# A nanobody against an N-acetyltransferase domain-containing protein

The target was an N-acetyltransferase domain-containing protein.

Target sequence: MYQLYANNDDCLNQALRQKIVAFNSAHFDAERMPLGYQFLGAQKELVAGISGCVFGNWLQINWLWCSELVRGNGLATKLLVALEEAAVELGATKAQLDTLDFQAKPFYEKHGYQVKYQLNNYPRTGTRYFMEKPLI

Starting nanobody: QLQLQESGPGLVKPSETLSLTCTVSGGSVSDDDYRWGWIRQPPGKGLEWIGHIFWVDISVYNPSLENRVTISVDTSKNQFSLKLSSVTAADTAVYYCARGGLRRRRFDHRGQGTLVTVSS

Structure prediction before any mutation:
């Protein structure tokens, strides 16, 4: 006999993630390959960076950030192109990301990303865009 | 018209640094439309991407090699180079330099290749 329990602790989330990842790994024919590029300042501090992951045919872009002190110097473009170039060599044919309406949507559109889906009223009044770009 | 020519030692001792140069004629290593790269083929295996460089100083490397690889450009000689440190017998391969279009295309030209053997 099974009883229902509430559990809002993140430990349940992590346990379920582990079970789903284990189940999924038997079905995937690809390996996740994390990638990242960064620019460092004179004191070796992070001034701009990008991170993502190649999984089979897909590049997922997770984060792109530039310090306000270095904006306008083309660093975001250099980071994005480096990540895309490496991803193609590792087998990716498309890239995807999500971004908020007040973030960098125009930058990604300039670089050939297109909105494929969006969540309106996110979290209440804004918009969360899901964007894709063919890499080949 | 574009020609890519590899040069460098064909024999390298284990733990030393493999160093190759690609001389470009009929094109420019500083051309913003292109990337300049290195690939290799170990005996009996397929081609492996090592890395490439574009806009003179933006380099990307195969993650499996990134700690041992440096690719650089000498614009005055119209050359680009590969250094691969701490070599072992597994690094024995035919090495090719190559050019490709930036941001969407695989390499579209490559050199004749040069065999580098890592041996005591």
């Amino acid at each position: 006999m099974y009883q229902l329990y509430a559990n809002n602790d993140d430990c349940l989330n992590q346990a379920l993630r582990q079970k789903i990842v284990a189940f999924n790994s038997a079905h995937f024919d690809a390996e996740r390959m994390p990638l990242g590029y960064q620019f460092l300042g004179a004191q070796k501090e992070l001034v701009a960076g990008i991170s993502g992951c190649v999984f089979g045919n897909w590049l997922q872009i997770n984060w792109l950030w530039c310090s306000e002190l270095v904006r306008g110097n083309g660093l975001a473009t250099k980071l994005l192109v480096a990540l895309e170039e490496a991803a193609v060599e590792l087998g990716a044919t498309k890239a995807q990301l999500d971004t908020l309406d007040f973030q960098a949507k125009p930058f990604y559109e300039k670089h050939g990303y297109q909105v494929k889906y969006q969540l309106n009223n996110y979290p209440r009044t804004g918009t969360r865009y899901f964007m894709e770009k063919p890499l080949i | 018209q574009l020609q890519l020519q590899e040069s460098g030692p064909g024999l390298v001792k284990p733990s030393e640094t493999l160093s190759l140069t690609c001389t470009v004629s009929g094109g420019s290593v500083s051309d913003d439309d292109y990337r300049w790269g290195w690939i290799r083929q170990p005996p009996g295996k397929g081609l492996e991407w090592i890395g490439h460089i574009f806009w003179v100083d933006i380099s990307v490397y195969n993650p499996s090699l990134e700690n041992r690889v440096t690719i650089s450009v000498d614009t005055s000689k119209n050359q680009f180079s590969l250094k691969l440190s701490s070599v072992t017998a597994a690094d024995t391969a035919v090495y090719y330099c190559a050019r490709g279009g930036l941001r969407r295309r695989r390499f579209d030209h490559r050199g004749q290749g040069t065999l580098v053997t890592v041996s005591s």

All structures and effects on binding described here were computed by a predictive model, and none was measured at the bench.

## Step 1. Position 59

With phenylalanine in place of Ser59, in the nanobody's CDR2 (numbered sequentially along the chain), predicted affinity fell sharply. The serine had only grazed target Tyr37, and the mutant could not be placed reliably on the target. So faint a contact did not explain the loss, though the loop may have lacked room for a ring. The starting design remained the template.

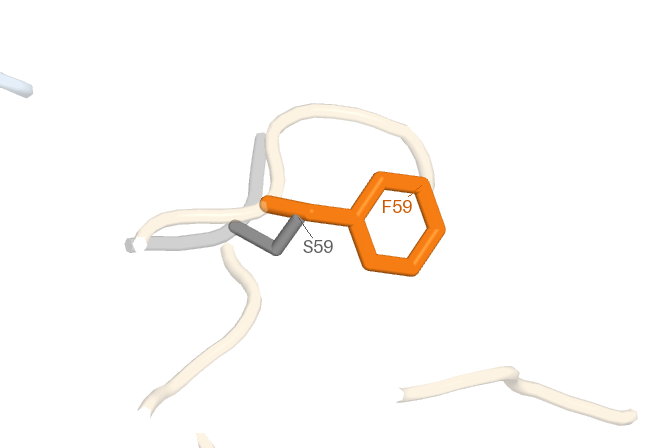
Phenylalanine (orange) in place of Ser59 (gray), with no target residue (blue in other close-ups) near enough to be drawn. In every panel, a dashed line is a polar contact in that particular model; the description keeps to bonds found in a majority of the models.

## Step 2. Position 54

Methionine in place of Phe54, also in CDR2, was predicted to be severely damaging. The ring had lain against Val81, Ala82 and Glu85 on a target helix, and without it no convincing complex emerged. Methionine is hydrophobic too, so the patch probably needed a flat, rigid shape as well.

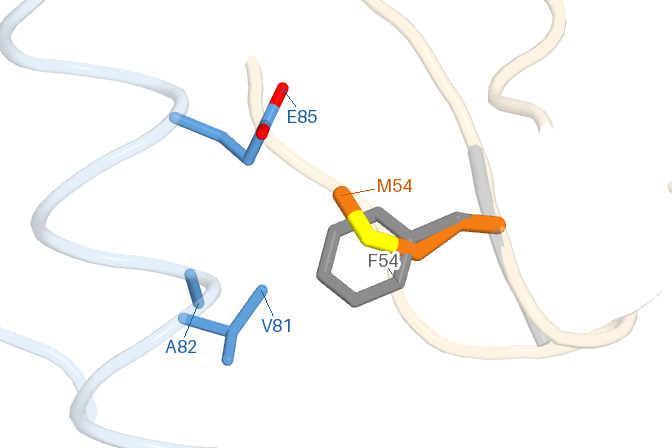
Methionine in place of Phe54, overlaid on the template's pose beside target Val81, Ala82 and Glu85.

## Step 3. Position 55

The variant with asparagine in place of Trp55 was far inferior by the score. This CDR2 indole had covered target Lys78 and Val81, whereas the mutant's position was uncertain. A short polar amide was presumably a poor partner for a valine and the aliphatic stem of a lysine.

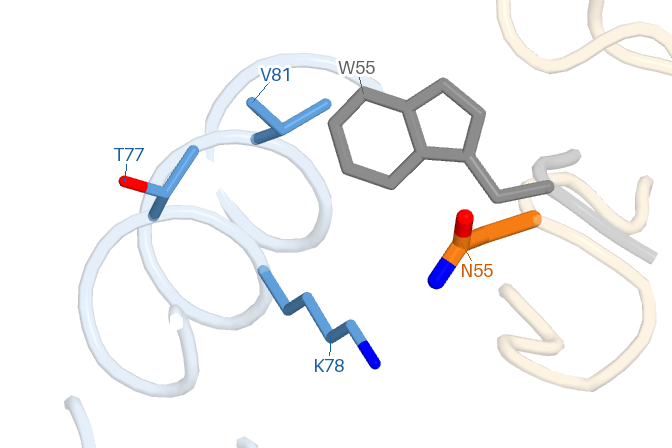
Asparagine in place of Trp55, with target Thr77, Lys78 and Val81.

## Step 4. Position 52

Lysine in place of His52, in CDR2, sent predicted affinity steeply down. The histidine had hydrogen-bonded to target Glu85 and rested against Glu89. Lysine might seem a natural match for these acids, yet it gave no dependable binding mode, suggesting that the compact ring's geometry mattered more than added positive charge.

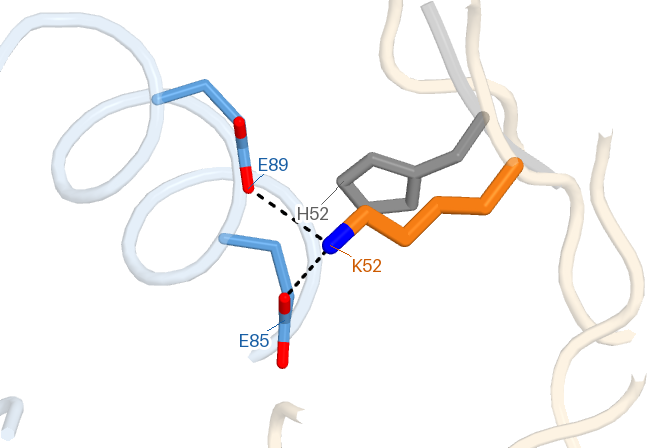
Lysine in place of His52, with target Glu85 and Glu89.

## Step 5. Position 106

Predicted affinity fell with methionine in place of Arg106, in CDR3. The arginine had made no consistent contact with the target, yet the mutant could not be positioned with confidence. The contacts offered no explanation, although an effect on loop shape or long-range attraction to the acidic helix was possible.

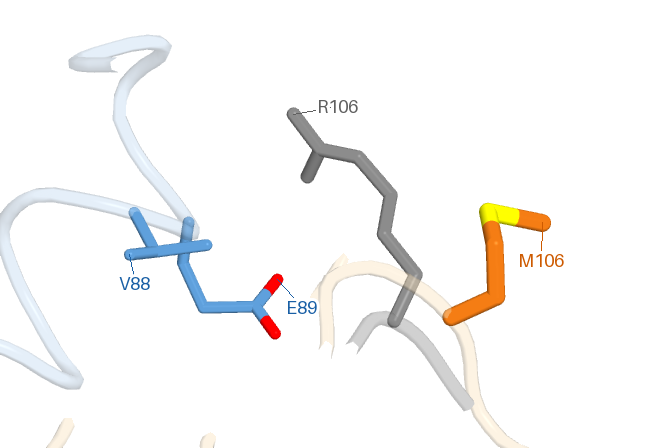
Methionine in place of Arg106, with target Val88 and Glu89.

## Step 6. Position 55

Leucine in place of Trp55 was predicted to be highly damaging. The indole's packing against target Lys78 and Val81 gave way to an ill-defined complex. Since both leucine and asparagine fared badly, the likely requirement was a broad aromatic surface, beyond simple hydrophobicity.

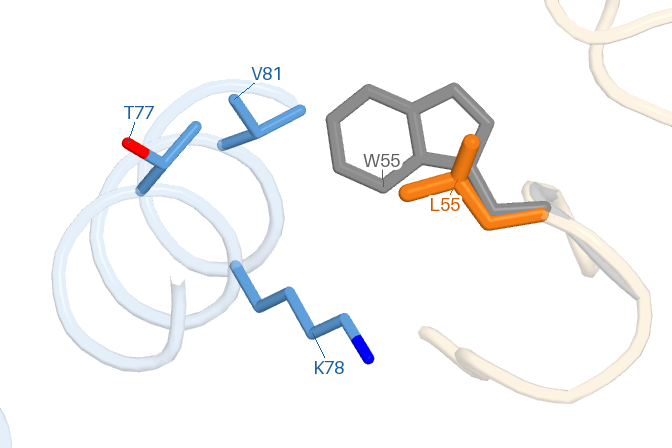
Leucine in place of Trp55, overlaid on the template's pose beside target Thr77, Lys78 and Val81.

## Step 7. Position 35

Glycine in place of Arg35, in CDR1, brought a large fall in predicted affinity. The arginine had formed salt bridges with target Glu85 and Glu89, a helical turn apart, and the mutant had no trustworthy placement. Losing that charge pairing was the probable cause, perhaps compounded by a more flexible backbone.

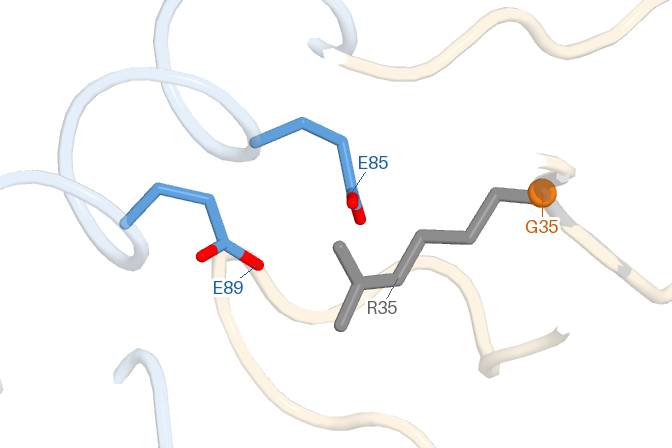
Glycine in place of Arg35, overlaid on the template's pose beside target Glu85 and Glu89.

## Step 8. Position 59

By the score, tyrosine in place of Ser59 was greatly inferior. Where serine had brushed target Tyr37, the mutant yielded no reliable contacts to inspect. Tyrosine retains a hydroxyl but fared like phenylalanine, which pointed to aromatic bulk as the shared problem.

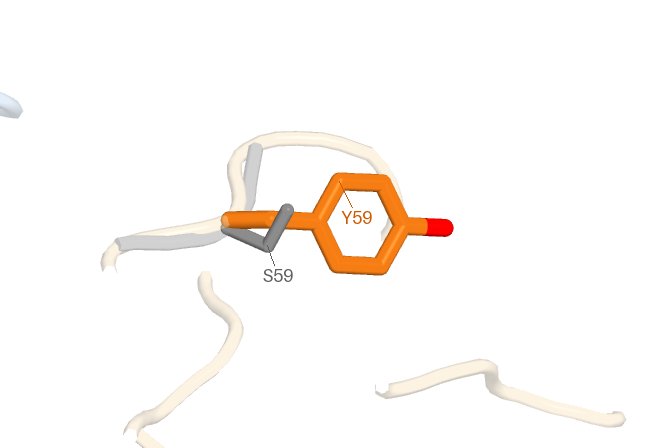
Tyrosine in place of Ser59, overlaid on the template's pose, with no target residue near enough to be drawn.

## Step 9. Position 107

With tryptophan in place of Phe107, in CDR3, predicted affinity rose, and this variant became the template. Both rings only skimmed target Glu89, so direct contacts did not account for the gain. The larger indole may have supported the loop from within the nanobody.

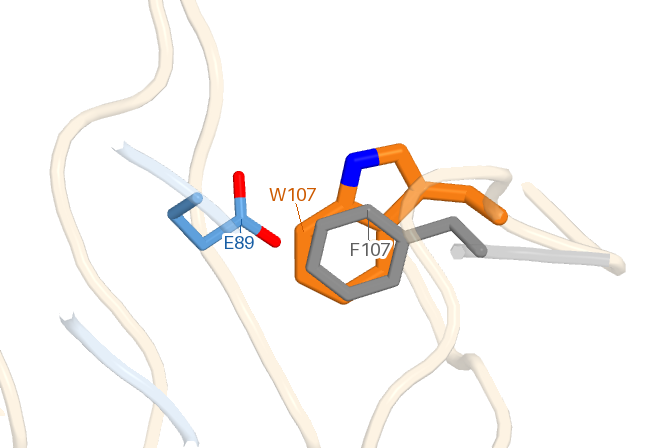
Tryptophan in place of Phe107, with target Glu89.

## Step 10. Position 60

Leucine in place of Val60, in CDR2, was far inferior to the new template by the score. Valine had nestled against target Ala82 and Ala86 on the helix and Tyr37 on a strand. The mutant found no well-defined fit, as though this niche could not take even a slightly longer, differently branched side chain.

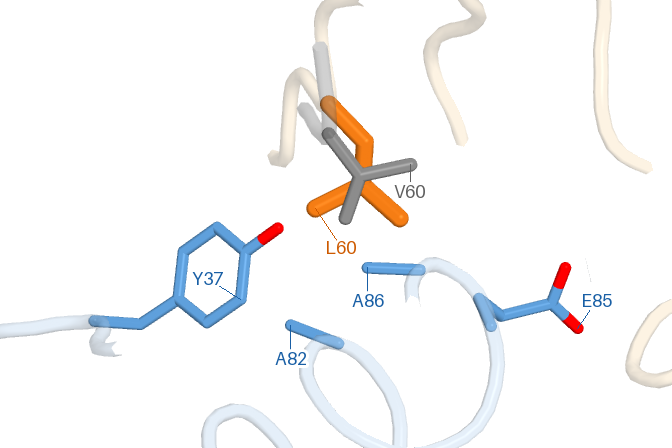
Leucine in place of Val60, with target Tyr37, Ala82, Glu85 and Ala86.

## Step 11. Position 60

Predicted affinity dropped heavily with aspartate in place of Val60, and the bound arrangement became uncertain. Aspartate is close to valine in size, but would bring a carboxylate against target Tyr37, Ala82 and Ala86, near the helix's own acids. Taken with leucine, this suggested that the position had to be both small and nonpolar.

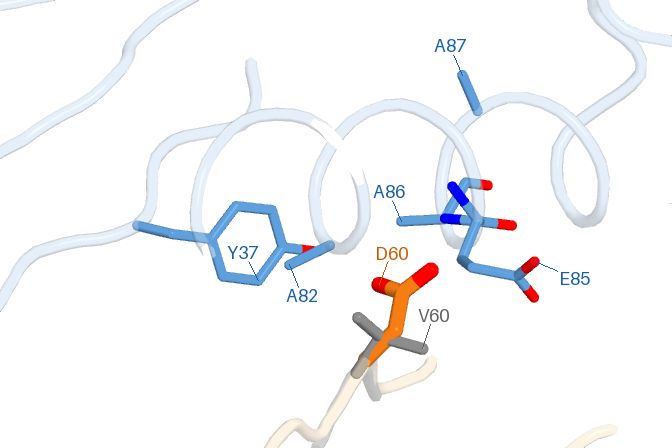
Aspartate in place of Val60, overlaid on the template's pose beside target Tyr37, Ala82, Glu85, Ala86 and Ala87.

## Step 12. Position 102

Asparagine in place of Leu102, in CDR3, was predicted to be very damaging. Leucine had pressed against target Glu85, which asparagine scarcely reached. The nanobody's framework Trp49 picked up packing with target Ala86, but this apparently could not offset the lost nonpolar cover over the glutamate.

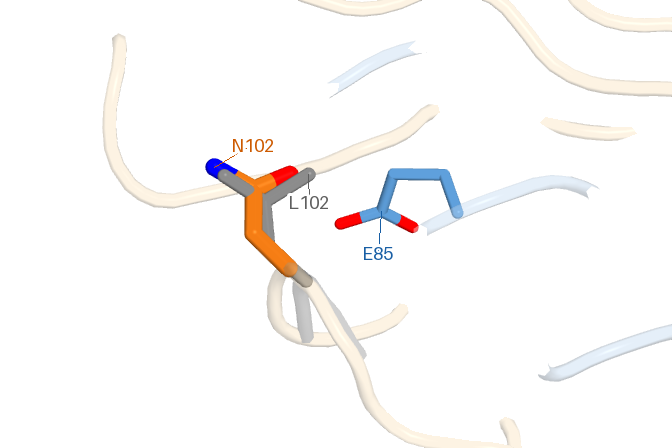
Asparagine in place of Leu102, with target Glu85.

## Step 13. Position 54

Proline in place of Phe54 left the design much inferior by the score. No credible complex replaced the one in which the ring had met target Val81, Ala82 and Glu85. As with methionine, the missing aromatic face was a likely cause, and proline may also have distorted CDR2.

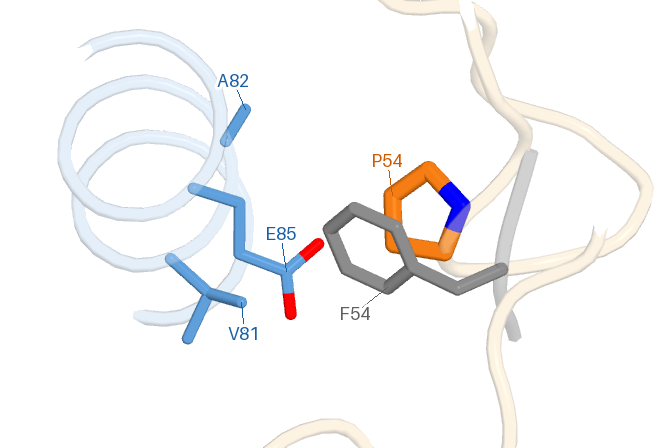
Proline in place of Phe54, with target Val81, Ala82 and Glu85.

## Step 14. Position 102

Phenylalanine in place of Leu102 was predicted to be advantageous, and it joined Trp107 in the template. The ring kept the packing against target Glu85 and extended it to Val81. Next door, the nanobody's Arg103 gained a hydrogen bond to the backbone of target Pro134 and packing against Leu135. Framework Trp49 also met target Ala86, though it had done so in the asparagine variant too. A larger nonpolar side chain seemed to suit this position, perhaps partly by settling the rest of CDR3.

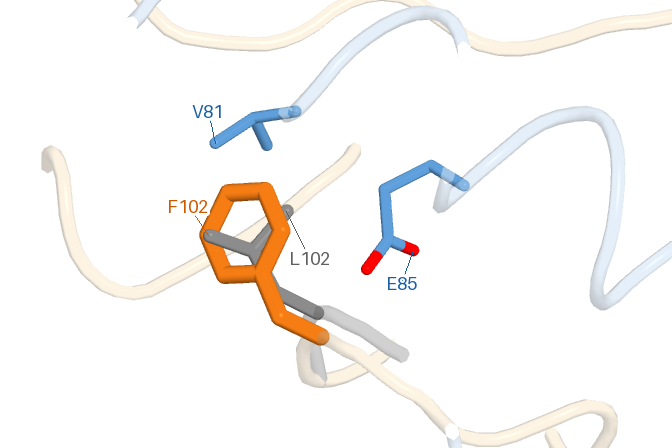
Phenylalanine in place of Leu102, with target Val81 and Glu85.

## Step 15. Position 58

With glutamine in place of Ile58, in CDR2, predicted affinity fell a long way. Isoleucine had leaned on target Lys78, and the mutant's orientation was unresolved. A flexible polar chain probably could not reproduce the packing of a compact, branched hydrocarbon.

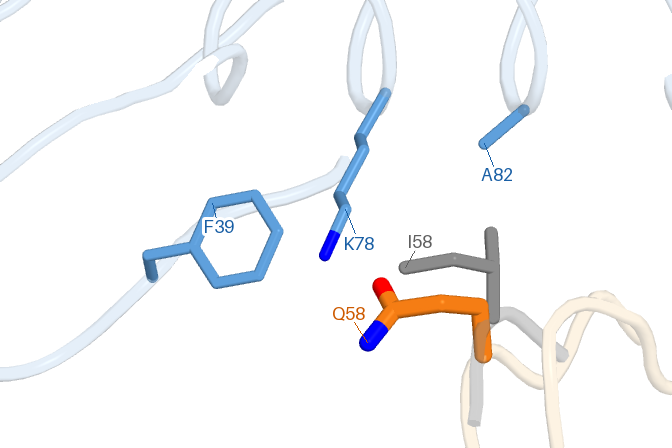
Glutamine in place of Ile58, with target Phe39, Lys78 and Ala82.

## Step 16. Position 58

Threonine in place of Ile58 was inferior by the score, though less so than glutamine. It made only glancing contact with target Lys78 and Ala82, and the nanobody's Val60 lost its packing against target Tyr37. A new salt bridge from nanobody Asp57 to target Lys78 did not make up the difference. Keeping isoleucine's beta branch may have limited the harm.

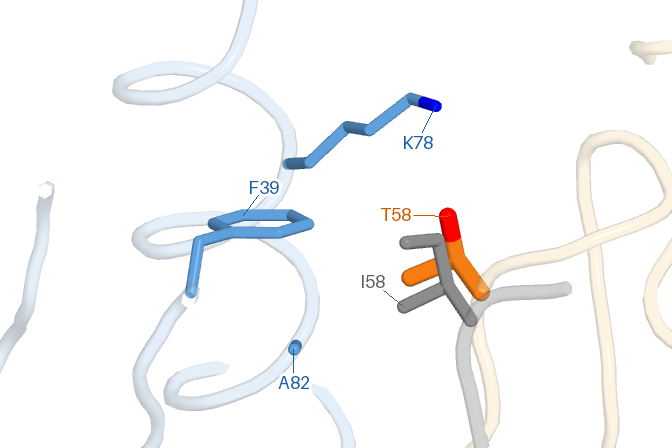
Threonine in place of Ile58, with target Phe39, Lys78 and Ala82.

## Step 17. Position 58

Tryptophan in place of Ile58 was predicted to be strongly damaging. Isoleucine had sat against target Lys78, but no reliable arrangement was found for the indole. If glutamine was too polar and threonine too small, tryptophan was plausibly too bulky.

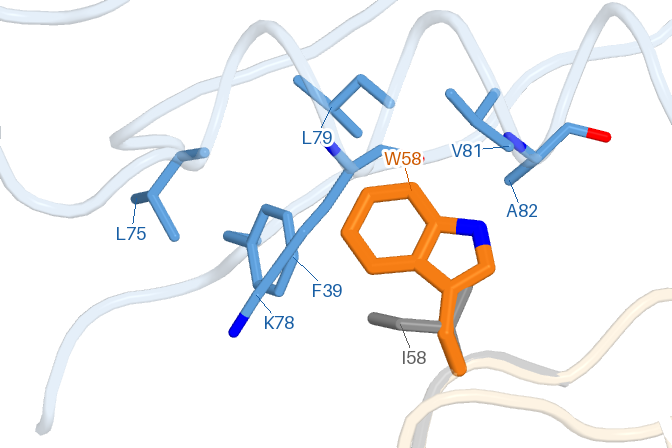
Tryptophan in place of Ile58, overlaid on the template's pose near target residues including Phe39, Lys78, Val81 and Ala82.

## Step 18. Position 104

Serine in place of Arg104, in CDR3, raised predicted affinity, and the mutation was kept. Arginine had only brushed target Val88 and Glu89, without forming a salt bridge; serine lightly touched both, along with Ile136. The nanobody's Arg105 now packed against target Glu89, while its His52 ceased to do so. Removing a long, underused side chain may have let its neighbour move in.

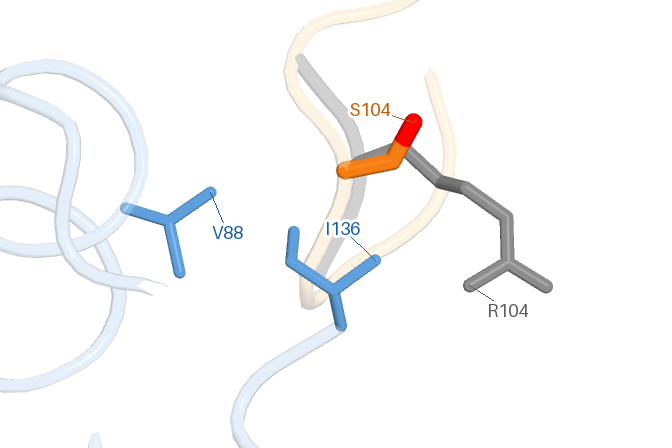
Serine in place of Arg104, with target Val88 and Ile136.

## What the predictions favored

The best design carried phenylalanine in place of Leu102, serine in place of Arg104 and tryptophan in place of Phe107, all in CDR3. It was far superior to the start by the score, and its interface was predicted with confidence.

Final nanobody: QLQLQESGPGLVKPSETLSLTCTVSGGSVSDDDYRWGWIRQPPGKGLEWIGHIFWVDISVYNPSLENRVTISVDTSKNQFSLKLSSVTAADTAVYYCARGGFRSRRWDHRGQGTLVTVSS

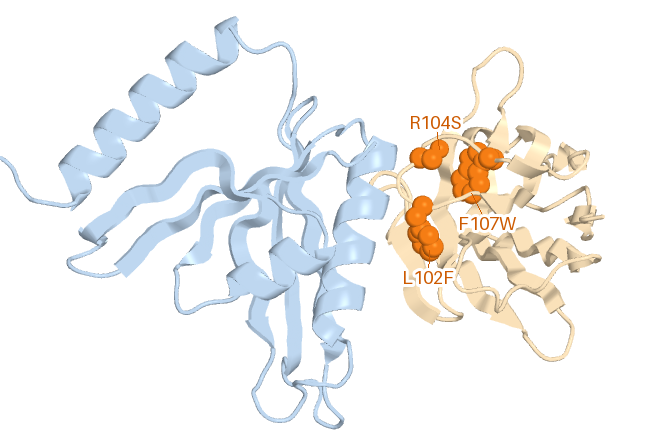
The whole final complex, with the target pale blue, the nanobody pale orange and its mutated side chains Phe102, Ser104 and Trp107 as orange spheres.

The modelled interface centred on the target helix from Thr77 to Leu90. Along its first turns, the predictions favored closely fitted nonpolar side chains from CDR2: aromatic Phe54 and Trp55 around target Val81, branched Ile58 against target Lys78, and small Val60 among target Tyr37, Ala82 and Ala86. At the acidic end, they favored Arg35 bridging target Glu85 and Glu89, with His52 hydrogen-bonding to Glu85. Framework Trp49 and Pro63 added packing there but were never varied.

In CDR3, the predictions preferred an aromatic at 102, a small residue at 104 and tryptophan at 107. Phe102 still lay against target Glu85 in the final complex, although its packing with Val81 had not persisted. Arg103 hydrogen-bonded to the target backbone at Pro134 and Leu135, and Arg105 did so at Val88, but neither was tested by mutation.

The predictions argued against removing the CDR2 aromatics or Arg35, putting bulkier side chains at 58, 59 or 60, and putting polar ones at 58, 60 or 102. They also cautioned against choosing by charge alone, as with lysine at 52, or assuming that a residue with little target contact, such as Ser59 or Arg106, was free to change.